The target is a response regulatory domain-containing protein from Verrucomicrobiota.

Target sequence: MAEETPSRSHPLALKAVLVVDDDKQLTSALQWILRDENYLVDVAFDGEEALLKVKIHEYDAVICDVMMPRLRGDEFYVQAKKLRPSLANRFIFITGFAADSNIREFLSARRLKHLIKPFPIQELIGCVKELIETKE

Starting nanobody, numbered sequentially: QVQLVESGGGLVQPGGSLRLSCAASGFTLSSYVVNWYRQVPGQGLEWVTSIKIGGSTNYADSVKGRFTVSRDNPKSTVSLQMNSLKPEDTGVYYCMALGKSPKNGLHWGQGTQVTVSS

Modelled complex:
Amino acid sequence: MAEETPSRSHPLALKAVLVVDDDKQLTSALQWILRDENYLVDVAFDGEEALLKVKIHEYDAVICDVMMPRLRGDEFYVQAKKLRPSLANRFIFITGFAADSNIREFLSARRLKHLIKPFPIQELIGCVKELIETKE
Amino acid sequence: QVQLVESGGGLVQPGGSLRLSCAASGFTLSSYVVNWYRQVPGQGLEWVTSIKIGGSTNYADSVKGRFTVSRDNPKSTVSLQMNSLKPEDTGVYYCMALGKSPKNGLHWGQGTQVTVSS
Repeated sequence: MAEETPSRSHPLALKAVLVVDDDKQLTSALQWILRDENYLVDVAFDGEEALLKVKIHEYDAVICDVMMPRLRGDEFYVQAKKLRPSLANRFIFITGFAADSNIREFLSARRLKHLIKPFPIQELIGCVKELIETKE
Repeated sequence: QVQLVESGGGLVQPGGSLRLSCAASGFTLSSYVVNWYRQVPGQGLEWVTSIKIGGSTNYADSVKGRFTVSRDNPKSTVSLQMNSLKPEDTGVYYCMALGKSPKNGLHWGQGTQVTVSS
């Protein structure tokens, strides 16, 4: 059967997404919805758990909360990028407080994609698909 | 058209009470888990409480004993009774409906402001 995918030898394997957020209700919902979009989905409830998963597994996209009390999403991003440089532009940040100047500075300085909680779920799905389809 | 709309927010003194409502249009809440979230000034979005399809409830420690969530499936509404309010409860309160259908799995309301101040 002829492959219709580009010549990069992409197998027809499911893409993997990591969701990092300590909100168990939101992470459950995102996991369920993204699995329905035919993604493999892992969840981590803090940055330390997320780093262990990034070390072991390769992800095509990471959805990460910025606003965490002790282990912030910006710290996780820096460490994840060191472990897997290809993740540098595969993050979608989610934040409940877009007006925080430190968060805005972090995101804009790195041109990182982000959504404001609460966000329309179709907007998140669209961001994930666009990010995965435009990977370099 | 699918909508989830919160109402009942306002200004109240510490120790006072408010009752929030979350109403669905274009769908019914009877098949949904309903969550309340709040955005407290200077903090992110915080989970407050859930009411499951069967009516069982769960609460964040910070509101347990003061807040009561209930549902009225015939009216397609969920209510949040907030008693013994504190300044720390100030924020925008959102309801979120999580359903069983993949295409309609999650709906957010637009929020209602609660201000607890003397």

All structures and outcomes here come from computational prediction, and none is measured in an experiment.

The first mutant, Asn35→Lys with Gly99→Tyr, is predicted to be deleterious relative to the starting nanobody, which remains the template. In the binder, Asn35 of CDR1 grazes target Gln25, and Gly99 of CDR3 grazes target Trp32. The mutant has no reliable pose, so the contacts cannot show which larger side chain is responsible.

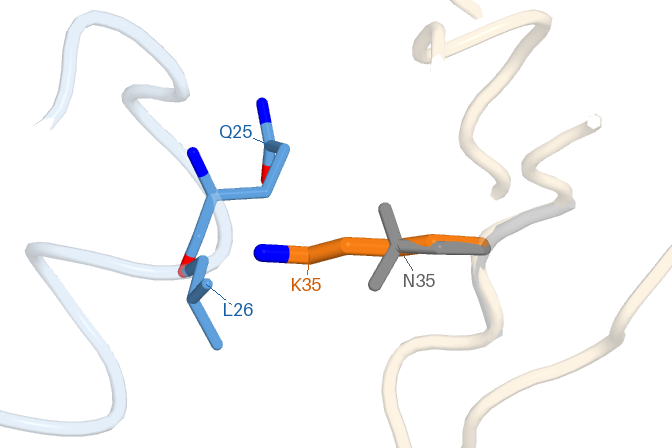
Asn35→Lys overlaid on the template pose near target Gln25 and Leu26, with the old side chain gray, the new one orange and target residues blue. Here and below, any dashes link polar atoms that lie close in one sampled model; the description keeps to bonds found in a majority of the models.

Combining Leu98→Met, Lys100→Leu and Pro102→Ile in CDR3 is predicted to be deleterious. The template's Leu98 rests against target Ala29 and Trp32, Lys100 skims Trp32, and Pro102 lies against Asp36. The mutant cannot be placed confidently; losing the proline may loosen the loop along this target helix.

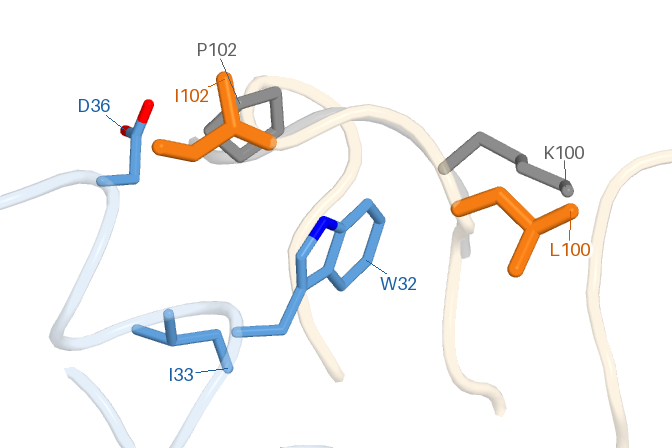
Pro102→Ile and Lys100→Leu overlaid on the template pose, with target Trp32, Ile33 and Asp36.

For Ser31→Glu, Gly99→Ser and Lys103→Thr together, the predicted effect is deleterious. In the template, Ser31 of CDR1 has no steady partner, while Gly99 and Lys103 only brush target Trp32 and Gln122, respectively. These faint contacts do not explain the loss, and the new pose is uncertain.

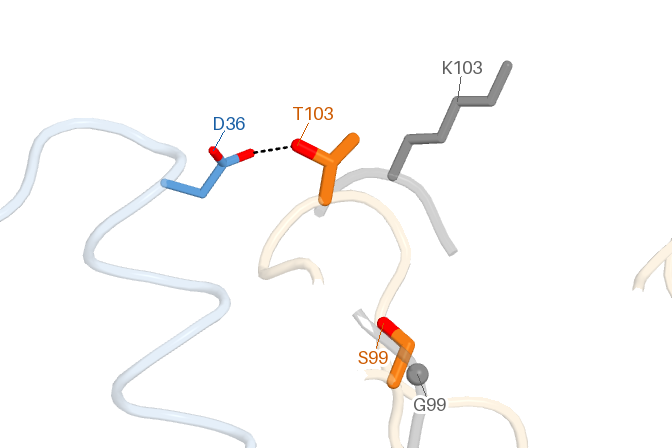
Gly99→Ser and Lys103→Thr, shown with target Asp36.

Ser101→Trp alone is predicted to be deleterious. The small CDR3 serine just reaches target Trp32, and the mutant has no dependable binding geometry. The loop in this template may not accommodate a bulky indole.

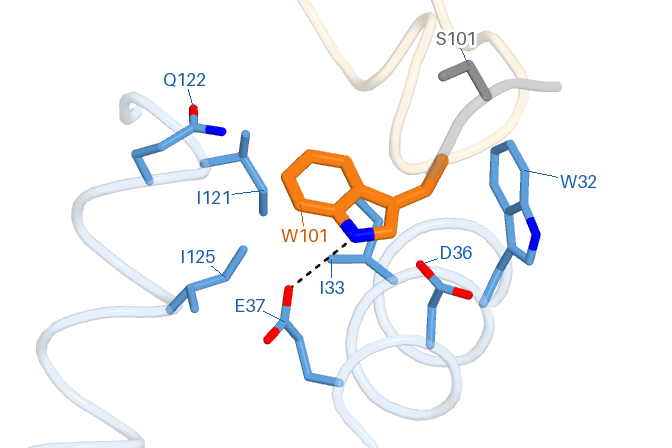
Ser101→Trp among target residues including Trp32, Ile33, Asp36 and Ile121.

Lys100→Pro is predicted to be strongly beneficial, and this mutant becomes the template. Like the lysine, the proline makes only glancing contact with target Trp32, but binder Lys103 now forms a salt bridge with target Asp36. Proline restricts the backbone, so it plausibly holds CDR3 in a shape that brings these charges together.

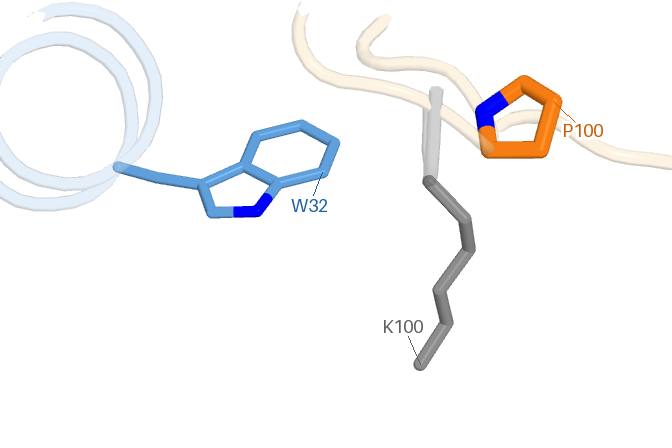
Lys100→Pro beside target Trp32.

Pairing Val33→Ile with Leu106→Phe is predicted to be beneficial, and both are carried forward. Binder residue 33, in CDR1, has no steady target contact before or after. In CDR3, Leu106 leans on target Ile33, whereas Phe106 reaches Leu26, Ala29, Leu30, Ile33, Phe119 and Ile121. The aromatic ring appears to fill this hydrophobic pocket more fully and is the likelier cause, although neither substitution is tested alone.

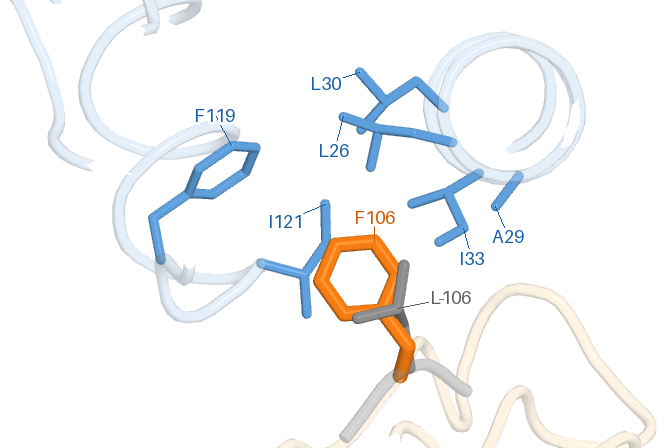
Leu106→Phe with target Leu26, Ala29, Leu30, Ile33, Phe119 and Ile121.

The mutant carrying Ser101→Gly, Lys103→Pro and Phe106→Tyr is predicted to be strongly deleterious. No trustworthy pose emerges, but each substitution has a possible cost. Proline cannot keep the salt bridge to target Asp36, tyrosine brings a polar hydroxyl to the hydrophobic pocket, and glycine adds flexibility near target Trp32.

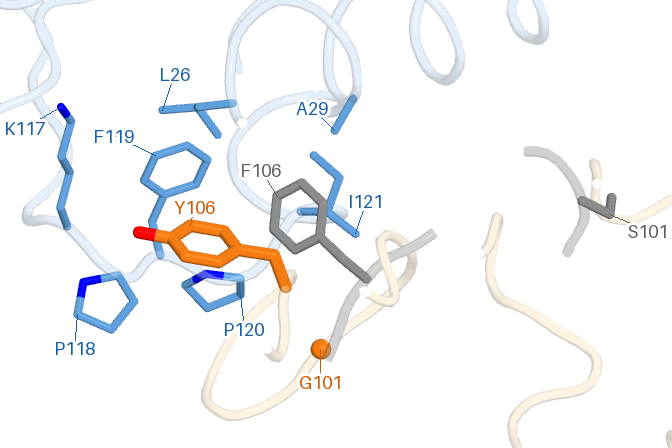
Phe106→Tyr and Ser101→Gly, with target residues including Leu26, Ala29, Phe119 and Ile121.

Together, Lys52→Asn and Gly54→Asp in CDR2 and Asn104→Asp in CDR3 are predicted to be beneficial, and all three join the template. None of these positions steadily touches the target in either design. The binder becomes more negatively charged, but the contacts leave the gain unexplained.

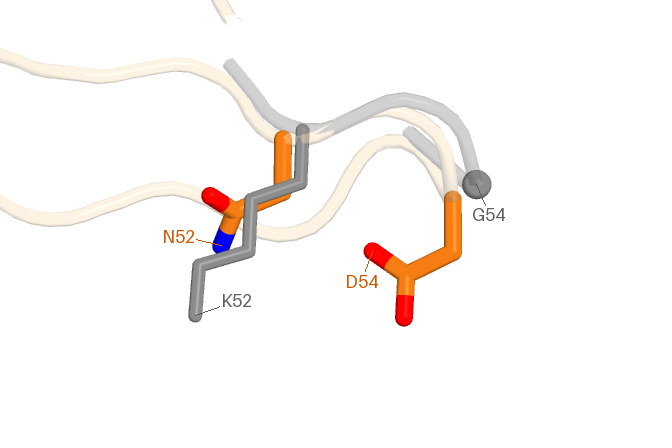
Lys52→Asn and Gly54→Asp, with no target residue close enough to draw.

Ser50→Pro with Gly105→Ser is predicted to be strongly deleterious. The template's Ser50, in CDR2, lightly touches target Gln25, and Gly105 sits at the edge of target Ile33 and Ile121. The mutant's placement is unresolved. Proline might disturb the local backbone, or serine might crowd the turn leading into binder Phe106.

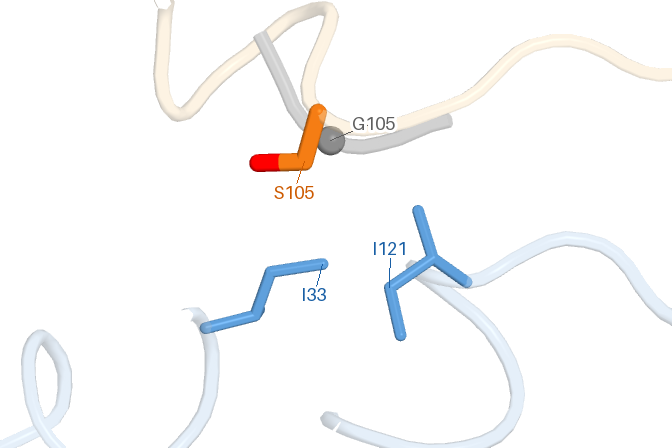
Gly105→Ser overlaid on the template pose, near target Ile33 and Ile121.

On its own, Phe106→Trp is predicted to be deleterious. Tryptophan keeps the contacts with target Leu26, Ala29, Leu30 and Ile121 but loses Ile33. It packs against target Phe119, which the current template's Phe106 no longer does, and hydrogen-bonds to its backbone. Meanwhile, binder Trp108 loses its own hydrogen bond to that backbone, and binder Leu45 loses its packing against target Pro118. The larger ring seems to gain its bond at the expense of these framework contacts.

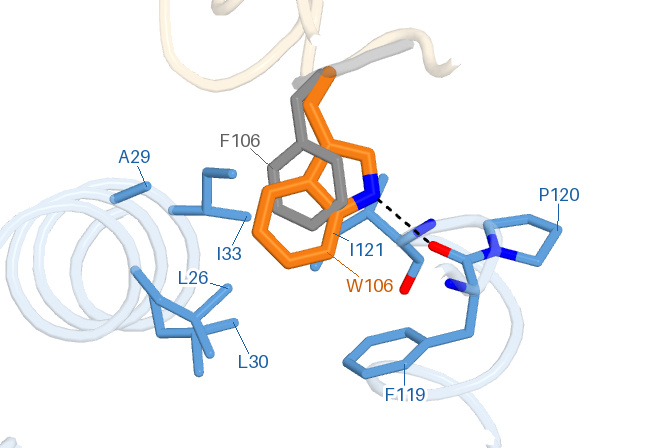
Phe106→Trp with target residues including Leu26, Leu30, Ile33, Phe119 and Ile121.

A mutant with Ser101→Ala and Pro102→Phe is predicted to be strongly deleterious. In the template, Ser101 grazes target Trp32, while Pro102 fits against both Trp32 and Asp36. The new contacts cannot be assigned, but phenylalanine adds bulk and removes a backbone constraint, either of which could spoil that fit.

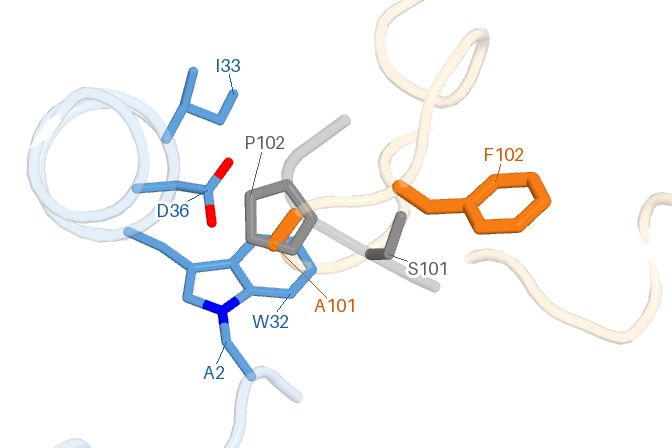
Pro102→Phe and Ser101→Ala overlaid on the template pose, near target Trp32, Ile33 and Asp36.

For Gly99→Leu with Phe106→Tyr, the predicted effect is strongly deleterious. The template's Gly99 lies just within reach of target Trp32, and Phe106 occupies the hydrophobic pocket; the mutant lacks a credible pose. Both Tyr106 mutants fare badly, consistent with a cost for burying the hydroxyl, although replacing the glycine could matter as much.

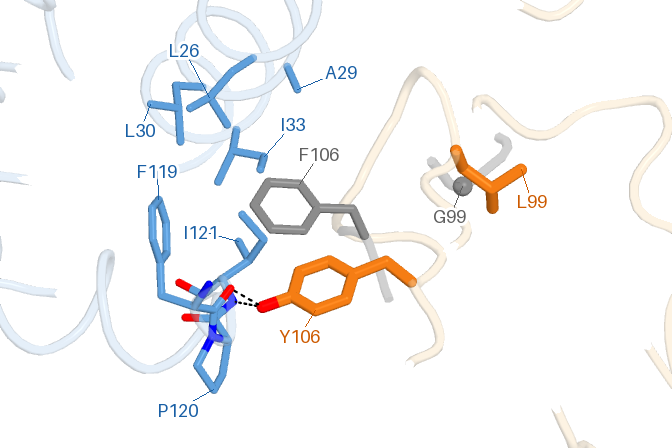
Phe106→Tyr and Gly99→Leu, with target residues including Leu26, Leu30, Ile33 and Ile121.

The combination of Asn35→Leu, Leu98→Asp and Pro100→Gly is predicted to be strongly deleterious. Without a reliable pose, the effect of binder Leu35 near target Gln25 is unknown. Aspartate puts a charge where leucine covers target Ala29 and Trp32, and glycine frees the backbone that proline restrains; both are plausible liabilities.

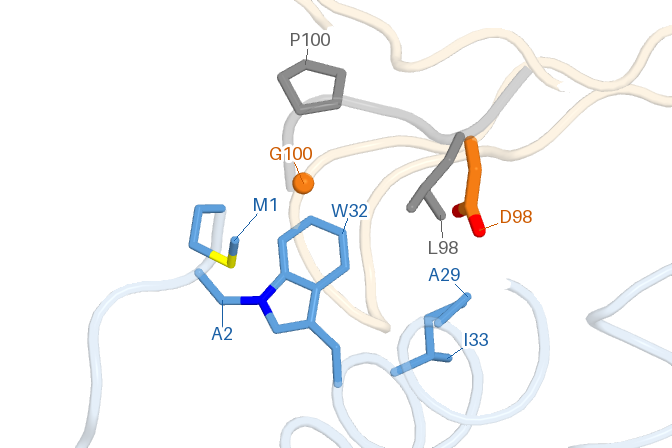
Leu98→Asp and Pro100→Gly overlaid on the template pose, near target Ala29, Trp32 and Ile33.

Gly99→Asp plus Ser101→Thr is predicted to be strongly deleterious. Both template residues only skim target Trp32, and the mutant's position is uncertain. Tyrosine, serine, leucine and aspartate at binder position 99 all appear in deleterious mutants, suggesting that the loop favors glycine there, though each comes with other substitutions.

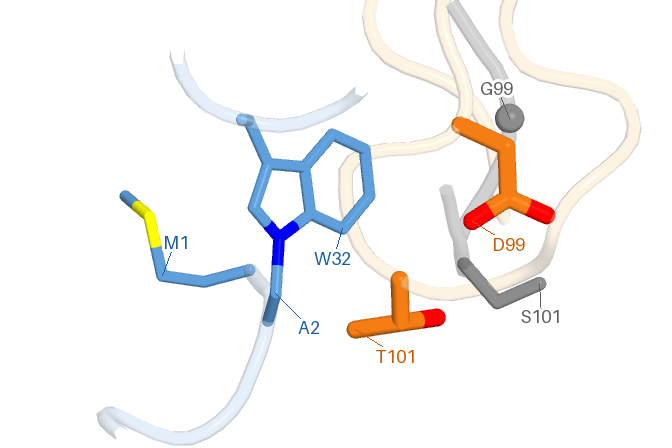
Ser101→Thr and Gly99→Asp overlaid on the template pose, with target Met1, Ala2 and Trp32.

Ser101→Gly with Pro102→Val is predicted to be strongly deleterious. The template's Pro102 sits against target Trp32 and Asp36, and no convincing arrangement replaces this. Valine is close to proline in size, so the loss may reflect a more mobile loop, to which the neighboring glycine could contribute.

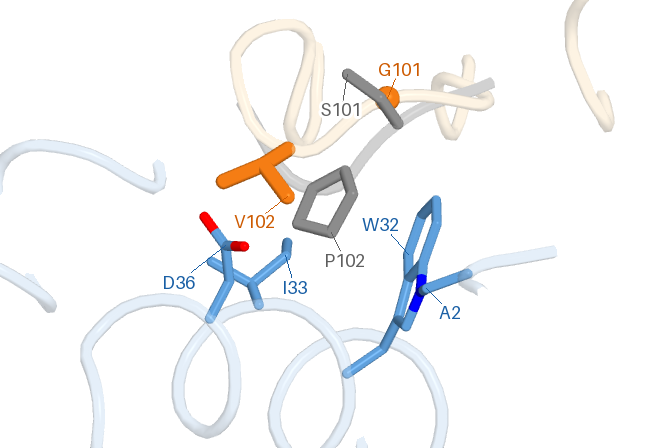
Pro102→Val and Ser101→Gly overlaid on the template pose, near target Trp32, Ile33 and Asp36.

Asn35→Leu together with Ser101→Phe is predicted to be beneficial, and both are kept. Leu35 packs against target Gln25, which asparagine only brushes, while Phe101 still makes marginal contact with target Trp32. Binder Phe106 also regains its packing against target Phe119. The added packing may account for the gain, but neither substitution can take sole credit. Leu35 evidently can be tolerated despite its earlier appearance in a deleterious mutant, and the Trp101 result does not rule out every aromatic residue there.

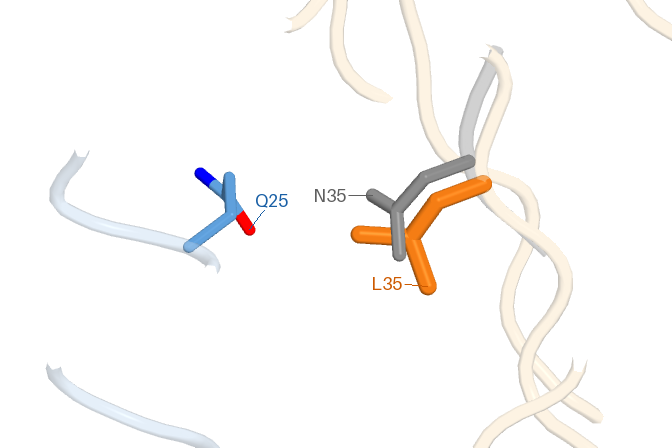
Asn35→Leu beside target Gln25.

This mutant is the best design overall, with a confidently modelled interface and a large predicted improvement over the start. It carries Val33→Ile, Asn35→Leu, Lys52→Asn, Gly54→Asp, Lys100→Pro, Ser101→Phe, Asn104→Asp and Leu106→Phe.

Final sequence: QVQLVESGGGLVQPGGSLRLSCAASGFTLSSYIVLWYRQVPGQGLEWVTSINIDGSTNYADSVKGRFTVSRDNPKSTVSLQMNSLKPEDTGVYYCMALGPFPKDGFHWGQGTQVTVSS

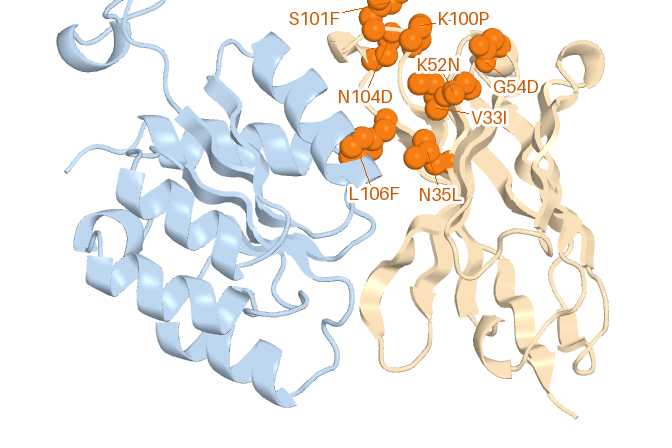
The final complex, with the target pale blue, the binder pale orange and side chains that differ from the start as orange spheres.

Against this target, the predictions favor a constrained CDR3 that presents nonpolar side chains. Binder Phe106 fills the pocket formed by target Leu26, Leu30, Ile33, Phe119 and Ile121, while binder Leu98 and Pro102 cover the target helix at Ala29, Trp32 and Asp36. Proline at binder position 100 appears to shape the loop so that a positive Lys103 can pair with target Asp36.

The rest of the modelled interface comes from binder Leu35 and from framework residues that are never varied. Binder Leu35 and Trp47 pack against target Gln25, and binder Tyr37 and Gln39 hydrogen-bond to target Asp23 and the Gly96 backbone, respectively. Binder Leu45, Tyr94 and Trp108 gather around target Pro118, with Trp108 also bonding to the Phe119 backbone.

The predictions disfavor tryptophan at binder position 106 and, at least in the starting loop, at 101. On the weaker evidence of combined substitutions, they also argue against tyrosine at 106, a negative charge at 98, and replacing Gly99, Pro100, Pro102 or Lys103.